# Side-chain edits to a nanobody against a DUF3293 protein

The target is a DUF3293 domain-containing protein from Allorhodopirellula solitaria.

Target sequence: MDLTPKSLWRTYGESLIVDERMERVYAGPHADDLPFRAPCFVITAWNPMSEPTGEADNLARNEELWNRLQDQTDQIRAVVGQSPCGDWKEDSFLVAGLAEQEVLQMATDYQQRAIFRLDDESKFVIDPQGNVRDHGARCQ

Starting nanobody, numbered sequentially along the chain: QVQLVESGGGLVQAGGSLRLSCAASGFTFRILVMAWYRQAPGKEREWVAAITTRRGTTKYADSVKGRFTISRDNAKNTVYLQMNSLKPEDTAVYYCYVYAGQGYWGQGTQVTVSA

The two are predicted to dock like this:
Amino acid sequence: MDLTPKSLWRTYGESLIVDERMERVYAGPHADDLPFRAPCFVITAWNPMSEPTGEADNLARNEELWNRLQDQTDQIRAVVGQSPCGDWKEDSFLVAGLAEQEVLQMATDYQQRAIFRLDDESKFVIDPQGNVRDHGARCQ
Amino acid sequence: QVQLVESGGGLVQAGGSLRLSCAASGFTFRILVMAWYRQAPGKEREWVAAITTRRGTTKYADSVKGRFTISRDNAKNTVYLQMNSLKPEDTAVYYCYVYAGQGYWGQGTQVTVSA
Repeated sequence: MDLTPKSLWRTYGESLIVDERMERVYAGPHADDLPFRAPCFVITAWNPMSEPTGEADNLARNEELWNRLQDQTDQIRAVVGQSPCGDWKEDSFLVAGLAEQEVLQMATDYQQRAIFRLDDESKFVIDPQGNVRDHGARCQ
Repeated sequence: QVQLVESGGGLVQAGGSLRLSCAASGFTFRILVMAWYRQAPGKEREWVAAITTRRGTTKYADSVKGRFTISRDNAKNTVYLQMNSLKPEDTAVYYCYVYAGQGYWGQGTQVTVSA
């Protein structure tokens, strides 16, 4: 089991999931209905191992992830994972129609520390090994 | 034989405009991202703007938002940077960057903005 402090995983759990194009929020103080039948997952290739990475390189990593996701499902939305105050943001994808293990494998391939799973009422922070590290209501 | 050919740099007075171009050729992998970076004397190279070639997503550094516009012509594999309302602090060597399986850098073009 990862011995990372629980406050780190709770910080991930408090992040917002924002659909800027549709002007919707899928996790945050006011959560809209999910765009697809649950479960949905949030995954990114931004900032591998949570380390700051150059913007053009992050865009390239996410374009590669987008191409892989698009080959697997048509249920995909570009979203932004961000802190409540907006002091960090990561371009991400909300997806459905994939098994959780497939999404976890992609997160591992892109050196990500976690994915989110969104159910109708709940948000889970899941590490690449499939362990739930934090959870709460989608509307919080 | 990958080539990135930059053009459009020069000397301009503050408040003026310049348009940079970077033509990319010789790539065997699909170009995913085209970008501009800049480096002023004594400073680290910094990112300025980027555009994705498939979805056309654009991003800008805060220091240039509203003044600079990145665009592309996918048929020519060329990226442009329209620079308006130029300030002396925009003075730098501007580098084209292309991602296609790995990152590639142009040789740079000098932009000088006089007061």

Every structure here is a model, and every gain, loss or tie is a computational estimate with no measurement behind it.

## The CDR loops and the target's helical face

The first mutant is Ala50Tyr/Arg54His, both in the nanobody's CDR2. Ala50 only grazes target Leu59, while Arg54 hydrogen-bonds to target Asn67. The pair ranks far lower than the starting design, which stays the baseline. The model cannot place this mutant reliably on the target. A tyrosine may be too big for the space around Ala50, but the two edits cannot be judged separately.

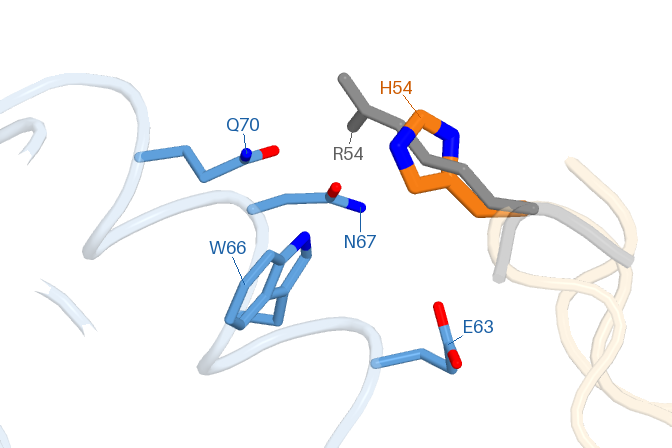
Arg54His near target Glu63, Trp66, Asn67 and Gln70, with the old side chain in gray, the new one in orange and target residues in blue. Here and below, any dashes link polar atoms that lie close in one sampled model; the discussion ignores those that don't recur across predictions.

Leu32Arg replaces a CDR1 leucine that rests against target Glu64. Predicted binding is much weaker. Arg32 does form a salt bridge with Glu64, and binder residues 53 and 54 gain hydrogen bonds to target Glu63. However, binder Val33 loses target Ala56, and binder Thr52 loses its packing against target Leu59 and Glu63. The ion pair seems to come at the expense of a close fit nearby.

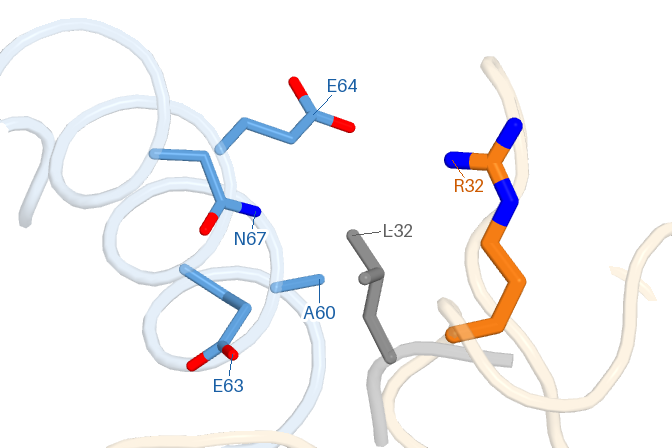
Leu32Arg with target Ala60, Glu63, Glu64 and Asn67.

Val33Phe/Tyr99Gly changes a CDR1 valine that covers target Ala56, Leu59 and Ala60, along with a CDR3 tyrosine that also lies on Ala60. The calculation strongly disfavors it, and no dependable complex emerges. Alanines on a helix offer a nearly flat surface, so a ring at 33 could hold the partners apart, while glycine at 99 offers nothing to pack with. Either could be responsible.

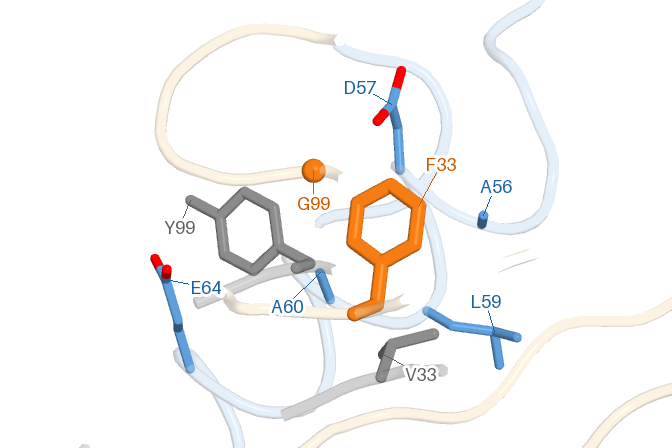
Val33Phe/Tyr99Gly with target Ala56, Asp57, Leu59, Ala60 and Glu64.

Gln102Arg alters a CDR3 residue with no lasting contact to the target. The mutant ranks about level with the baseline and is not kept. The arginine finds no partner either, so its charge is probably too far from the target's acidic residues to matter.

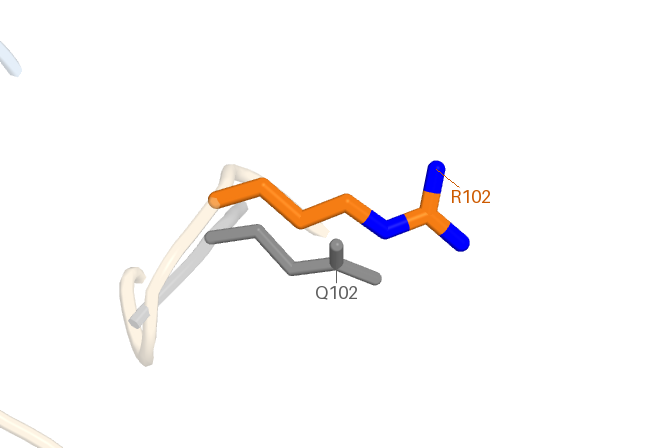
Gln102Arg, with no target residue near enough to be drawn.

Tyr99Asn changes only the tyrosine lying on target Ala60. This mutant is superior by the score and becomes the baseline. Asn99 still touches Ala60 and adds a hydrogen bond to target Asp57. Binder Leu32 shifts from target Glu64 to Ala60, and binder Arg55 gains a backbone hydrogen bond with target Glu63. My inference is that a compact side chain at 99 lets the loops settle against the helix better than a bulky ring does.

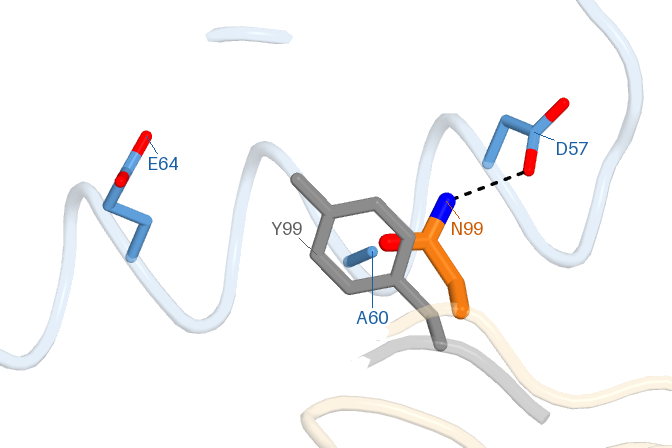
Tyr99Asn with target Asp57, Ala60 and Glu64.

## CDR2 and the contacts around target Ala56 and Leu59

In Thr52His/Arg55Met, the original threonine sits against target Leu59 and Glu63. The arginine makes a salt bridge and a backbone hydrogen bond with Glu63, and leans on target Trp66 and Phe93. The mutant is far inferior by the score, and its position on the target is uncertain. Histidine might crowd the spot that threonine fills, though the pair does not isolate that effect.

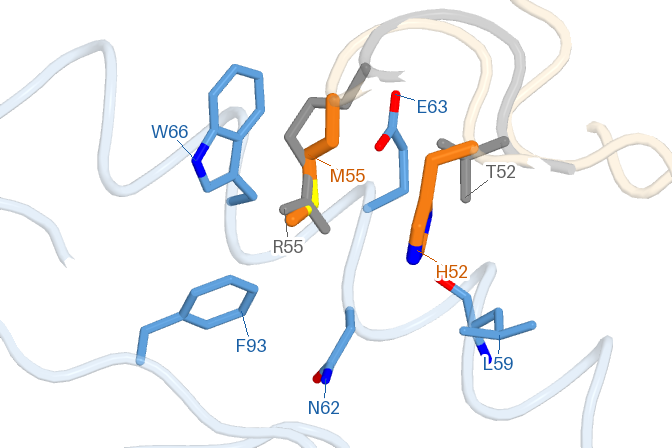
Thr52His/Arg55Met with target Leu59, Asn62, Glu63, Trp66 and Phe93.

Next is Lys59Tyr. The binder's Lys59 lies along the target's Leu59 and forms a salt bridge with target Asp91. The result is expected to be a weaker binder. Tyrosine keeps the leucine contact but cannot supply the charge, and binder Thr52 also slips off that leucine. Lysine probably suits this site because it combines a greasy stem with a positive tip.

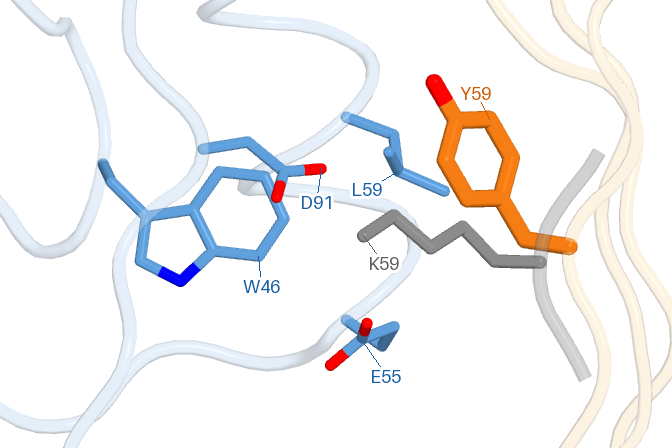
Lys59Tyr with target Trp46, Glu55, Leu59 and Asp91.

Tyr97Phe removes the hydroxyl from a CDR3 tyrosine that touches target Ala56 and hydrogen-bonds to target Asp57. It ranks lower than the baseline. The ring still meets Ala56, but the bond to Asp57 is gone. With so little else changed, that hydrogen bond is the likely source of the difference.

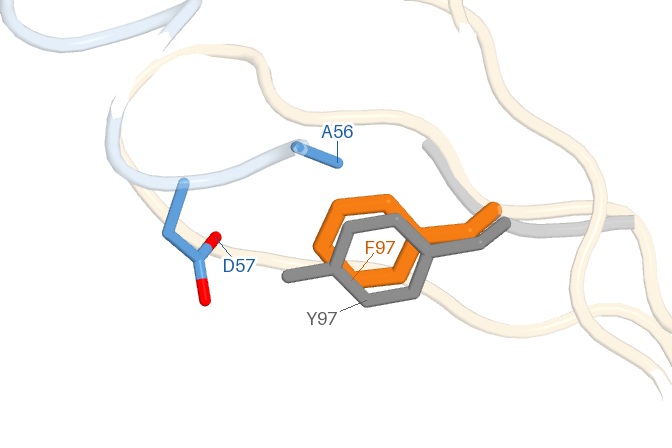
Tyr97Phe with target Ala56 and Asp57.

Ala50Leu enlarges a residue that, in the current baseline, touches target Ala56. Predicted binding is far weaker. Leu50 reaches target Glu55, Ala56 and Leu59, but binder Val33 loses Ala56 and binder Arg55 loses its backbone bond with target Glu63. The leucine appears to act as a wedge, making contacts of its own while displacing those of other residues.

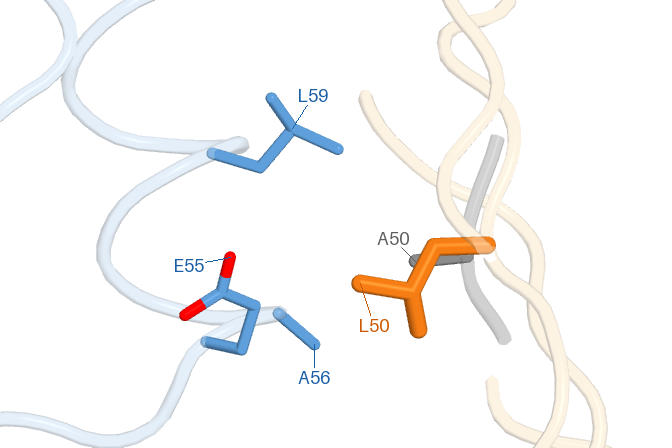
Ala50Leu with target Glu55, Ala56 and Leu59.

Asn99Val replaces the asparagine that bonds to target Asp57 and touches target Ala60. The calculation shows no real preference, so Asn99 stays. Valine keeps Ala60 and gives up the Asp57 bond. Framework Tyr37 of the binder gains a hydrogen bond to the backbone of target Ala56, while binder Thr52 and Arg55 lose some contacts. The tie suggests that modest size matters more at 99 than the hydrogen bond does.

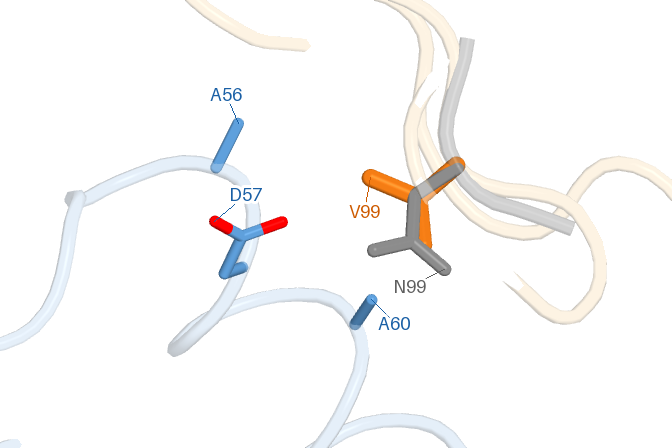
Asn99Val with target Ala56, Asp57 and Ala60.

## The CDR2 tip at target Glu63 and Trp66, with CDR1 alongside

Arg54Phe changes an arginine that now lies against target Asn67 and hydrogen-bonds to it and to target Gln70. The mutant is favored by the calculation and takes over as the baseline. Phe54 gives up those bonds and instead packs against target Glu63, Trp66 and Asn67. Both it and binder Thr53 make backbone hydrogen bonds with Glu63. A hydrophobic side chain probably covers the tryptophan and the neighboring side-chain stems better, bringing the loop snugly onto the helix.

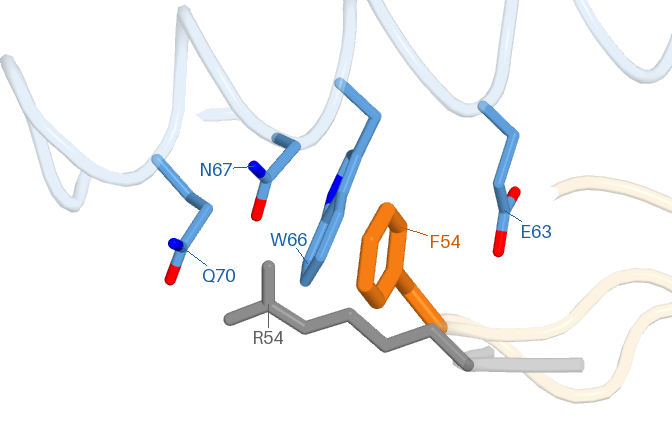
Arg54Phe with target Glu63, Trp66, Asn67 and Gln70.

Arg55Leu tests the adjacent arginine, with its salt bridge to target Glu63 and its packing against Glu63, Trp66 and Phe93. Predicted binding is essentially unchanged, and the baseline keeps Arg55. Leucine preserves that packing and the backbone bond with Glu63, though not the salt bridge. Elsewhere, binder Leu32 picks up Glu63 and binder Tyr97 stops packing against target Asp57. Much of the arginine's value therefore seems to lie in its hydrocarbon stem.

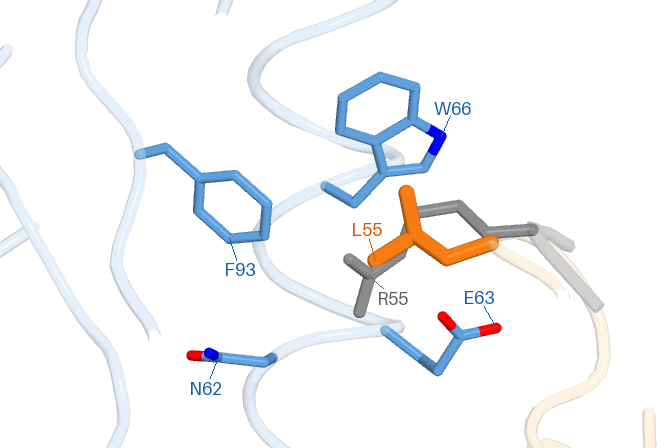
Arg55Leu with target Asn62, Glu63, Trp66 and Phe93.

Val33Arg/Arg55Gln changes that same arginine together with the valine over target Ala56, Leu59 and Ala60. It ranks far lower, and the model settles on no trustworthy binding arrangement. I suspect Arg33, which would put a long, charged side chain on a tight nonpolar patch. Position 55 has tolerated losing its charge, but glutamine is more polar than leucine and may contribute too.

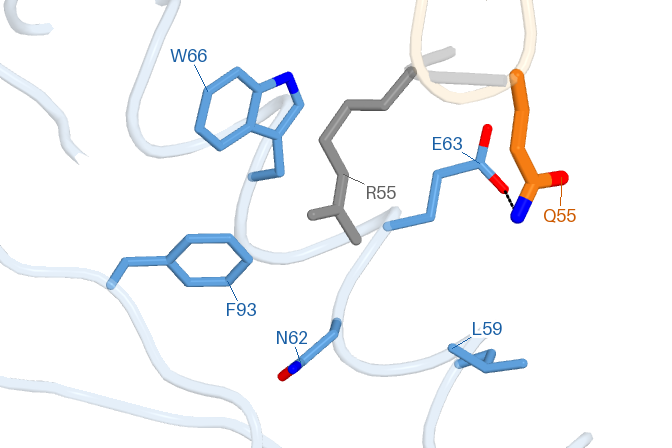
Arg55Gln with target Leu59, Asn62, Glu63, Trp66 and Phe93.

Val33Met/Phe54Leu pairs another replacement of that valine with a change to the ring lying on target Glu63, Trp66 and Asn67. This is expected to be a much weaker binder. Met33 keeps target Ala56 and Ala60 but misses Leu59, and Leu54 holds on to Glu63 alone. Binder Thr53 also loses its backbone bond with Glu63, and binder Arg55 its packing there. A longer residue at 33 may lift CDR2 away from the helix, although this mutant alone cannot apportion the loss.

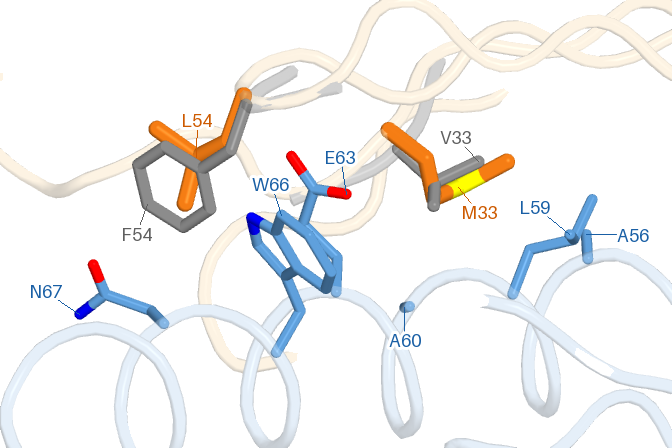
Val33Met/Phe54Leu with target Ala56, Leu59, Ala60, Glu63, Trp66 and Asn67.

Thr53Lys changes a residue whose contact with target Glu63 is a backbone hydrogen bond. The mutant is neither superior nor inferior by the score, so threonine stays. Lysine makes the same bond and adds no salt bridge, as one would expect if the main chain does the work here.

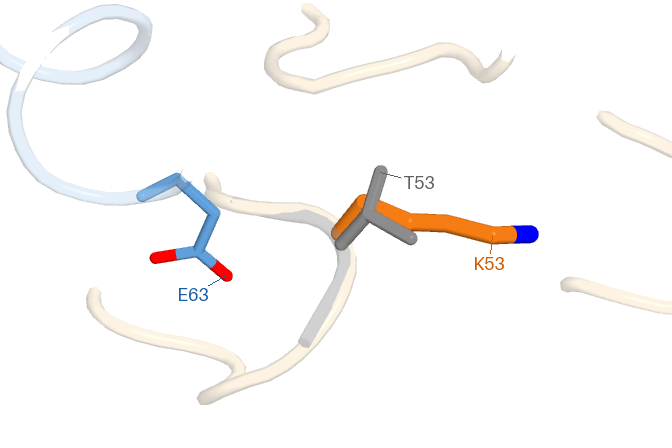
Thr53Lys with target Glu63.

Arg30Gln/Phe54Leu combines an edit to a CDR1 arginine that has no stable target contact with replacement of the phenylalanine on target Glu63, Trp66 and Asn67. It ranks higher, and both edits enter the baseline. Gln30 also stays clear of the target. This time Leu54 keeps all of the phenylalanine's contacts, and binder Leu32 gains Glu63. The contacts do not clearly explain the gain, and neither edit can take sole credit. Leucine can apparently fit at 54, which makes Met33 the likelier problem in Val33Met/Phe54Leu.

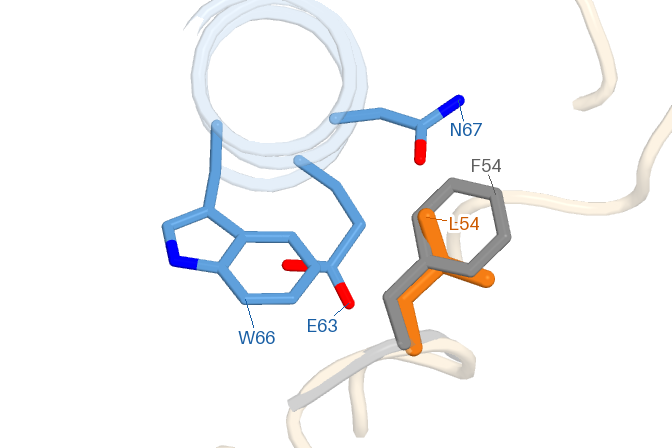
Phe54Leu with target Glu63, Trp66 and Asn67.

## Position 50 beneath the target helix

Ala50Leu is tried on this updated baseline, where the alanine just brushes target Leu59. The calculation heavily disfavors it, and Ala50 remains. Leucine again reaches target Glu55, Ala56 and Leu59, this time with no contacts lost elsewhere. The contacts alone do not explain the drop, but the same result in two backgrounds suggests too little room for a large side chain.

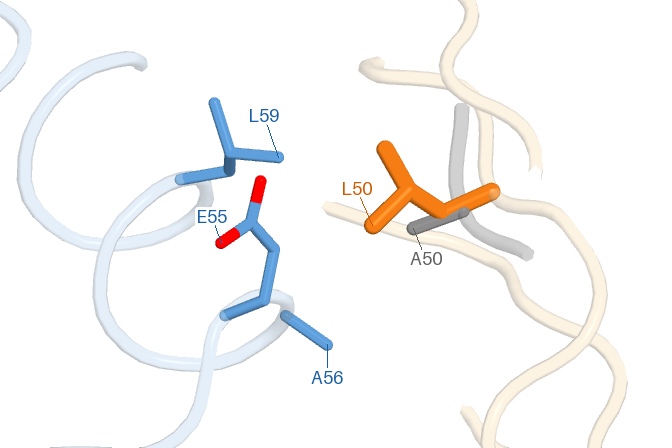
Ala50Leu in the updated baseline, with target Glu55, Ala56 and Leu59.

## The resulting nanobody and what the target wants

The best design carries Arg30Gln/Arg54Leu/Tyr99Asn. Its predicted binding is far stronger than that of the starting nanobody, and its interface is modelled with confidence.

Final sequence: QVQLVESGGGLVQAGGSLRLSCAASGFTFQILVMAWYRQAPGKEREWVAAITTLRGTTKYADSVKGRFTISRDNAKNTVYLQMNSLKPEDTAVYYCYVNAGQGYWGQGTQVTVSA

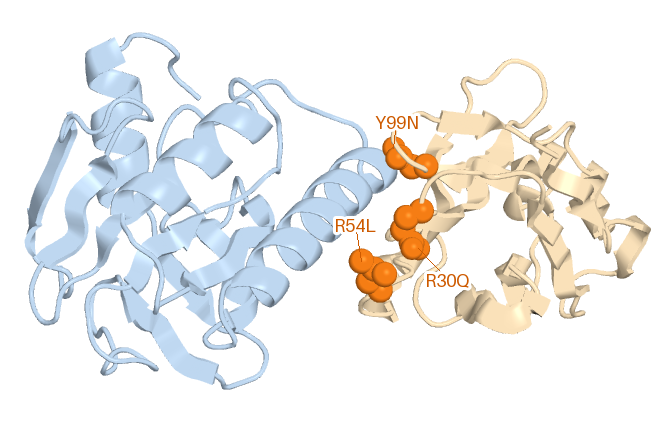
The whole final complex, with the target in pale blue, the binder in pale orange and the side chains that differ from the start as orange spheres.

The predictions favor small side chains over the flat patch formed by target Ala56, Leu59 and Ala60. That means Val33, Ala50 and Thr52 in the binder, plus a compact asparagine or valine at 99. Every mutant that enlarges 33, 50 or 52 ranks far lower, though only position 50 is tested alone. Binder Leu32 extends the packing toward target Glu64, while framework Tyr37 and Trp47, both unedited, cover target Ala56 and Glu55 respectively.

Near target Trp66 and Phe93, the calculations favor hydrophobic packing from the binder: leucine or phenylalanine at 54, and arginine or leucine at 55. The CDR2 backbone should stay within hydrogen-bonding reach of target Glu63. The polar side chains most clearly worth keeping are binder Tyr97, whose hydroxyl meets target Asp57, and binder Lys59, which pairs with target Asp91 and, in the final model, Glu55.

By these predictions, avoid bulk in the center of the interface, and avoid adding positive charge simply because the target surface is acidic. A new positive charge makes no appreciable difference at binder positions 53 and 102, and at 32 it is strongly disfavored despite forming a salt bridge.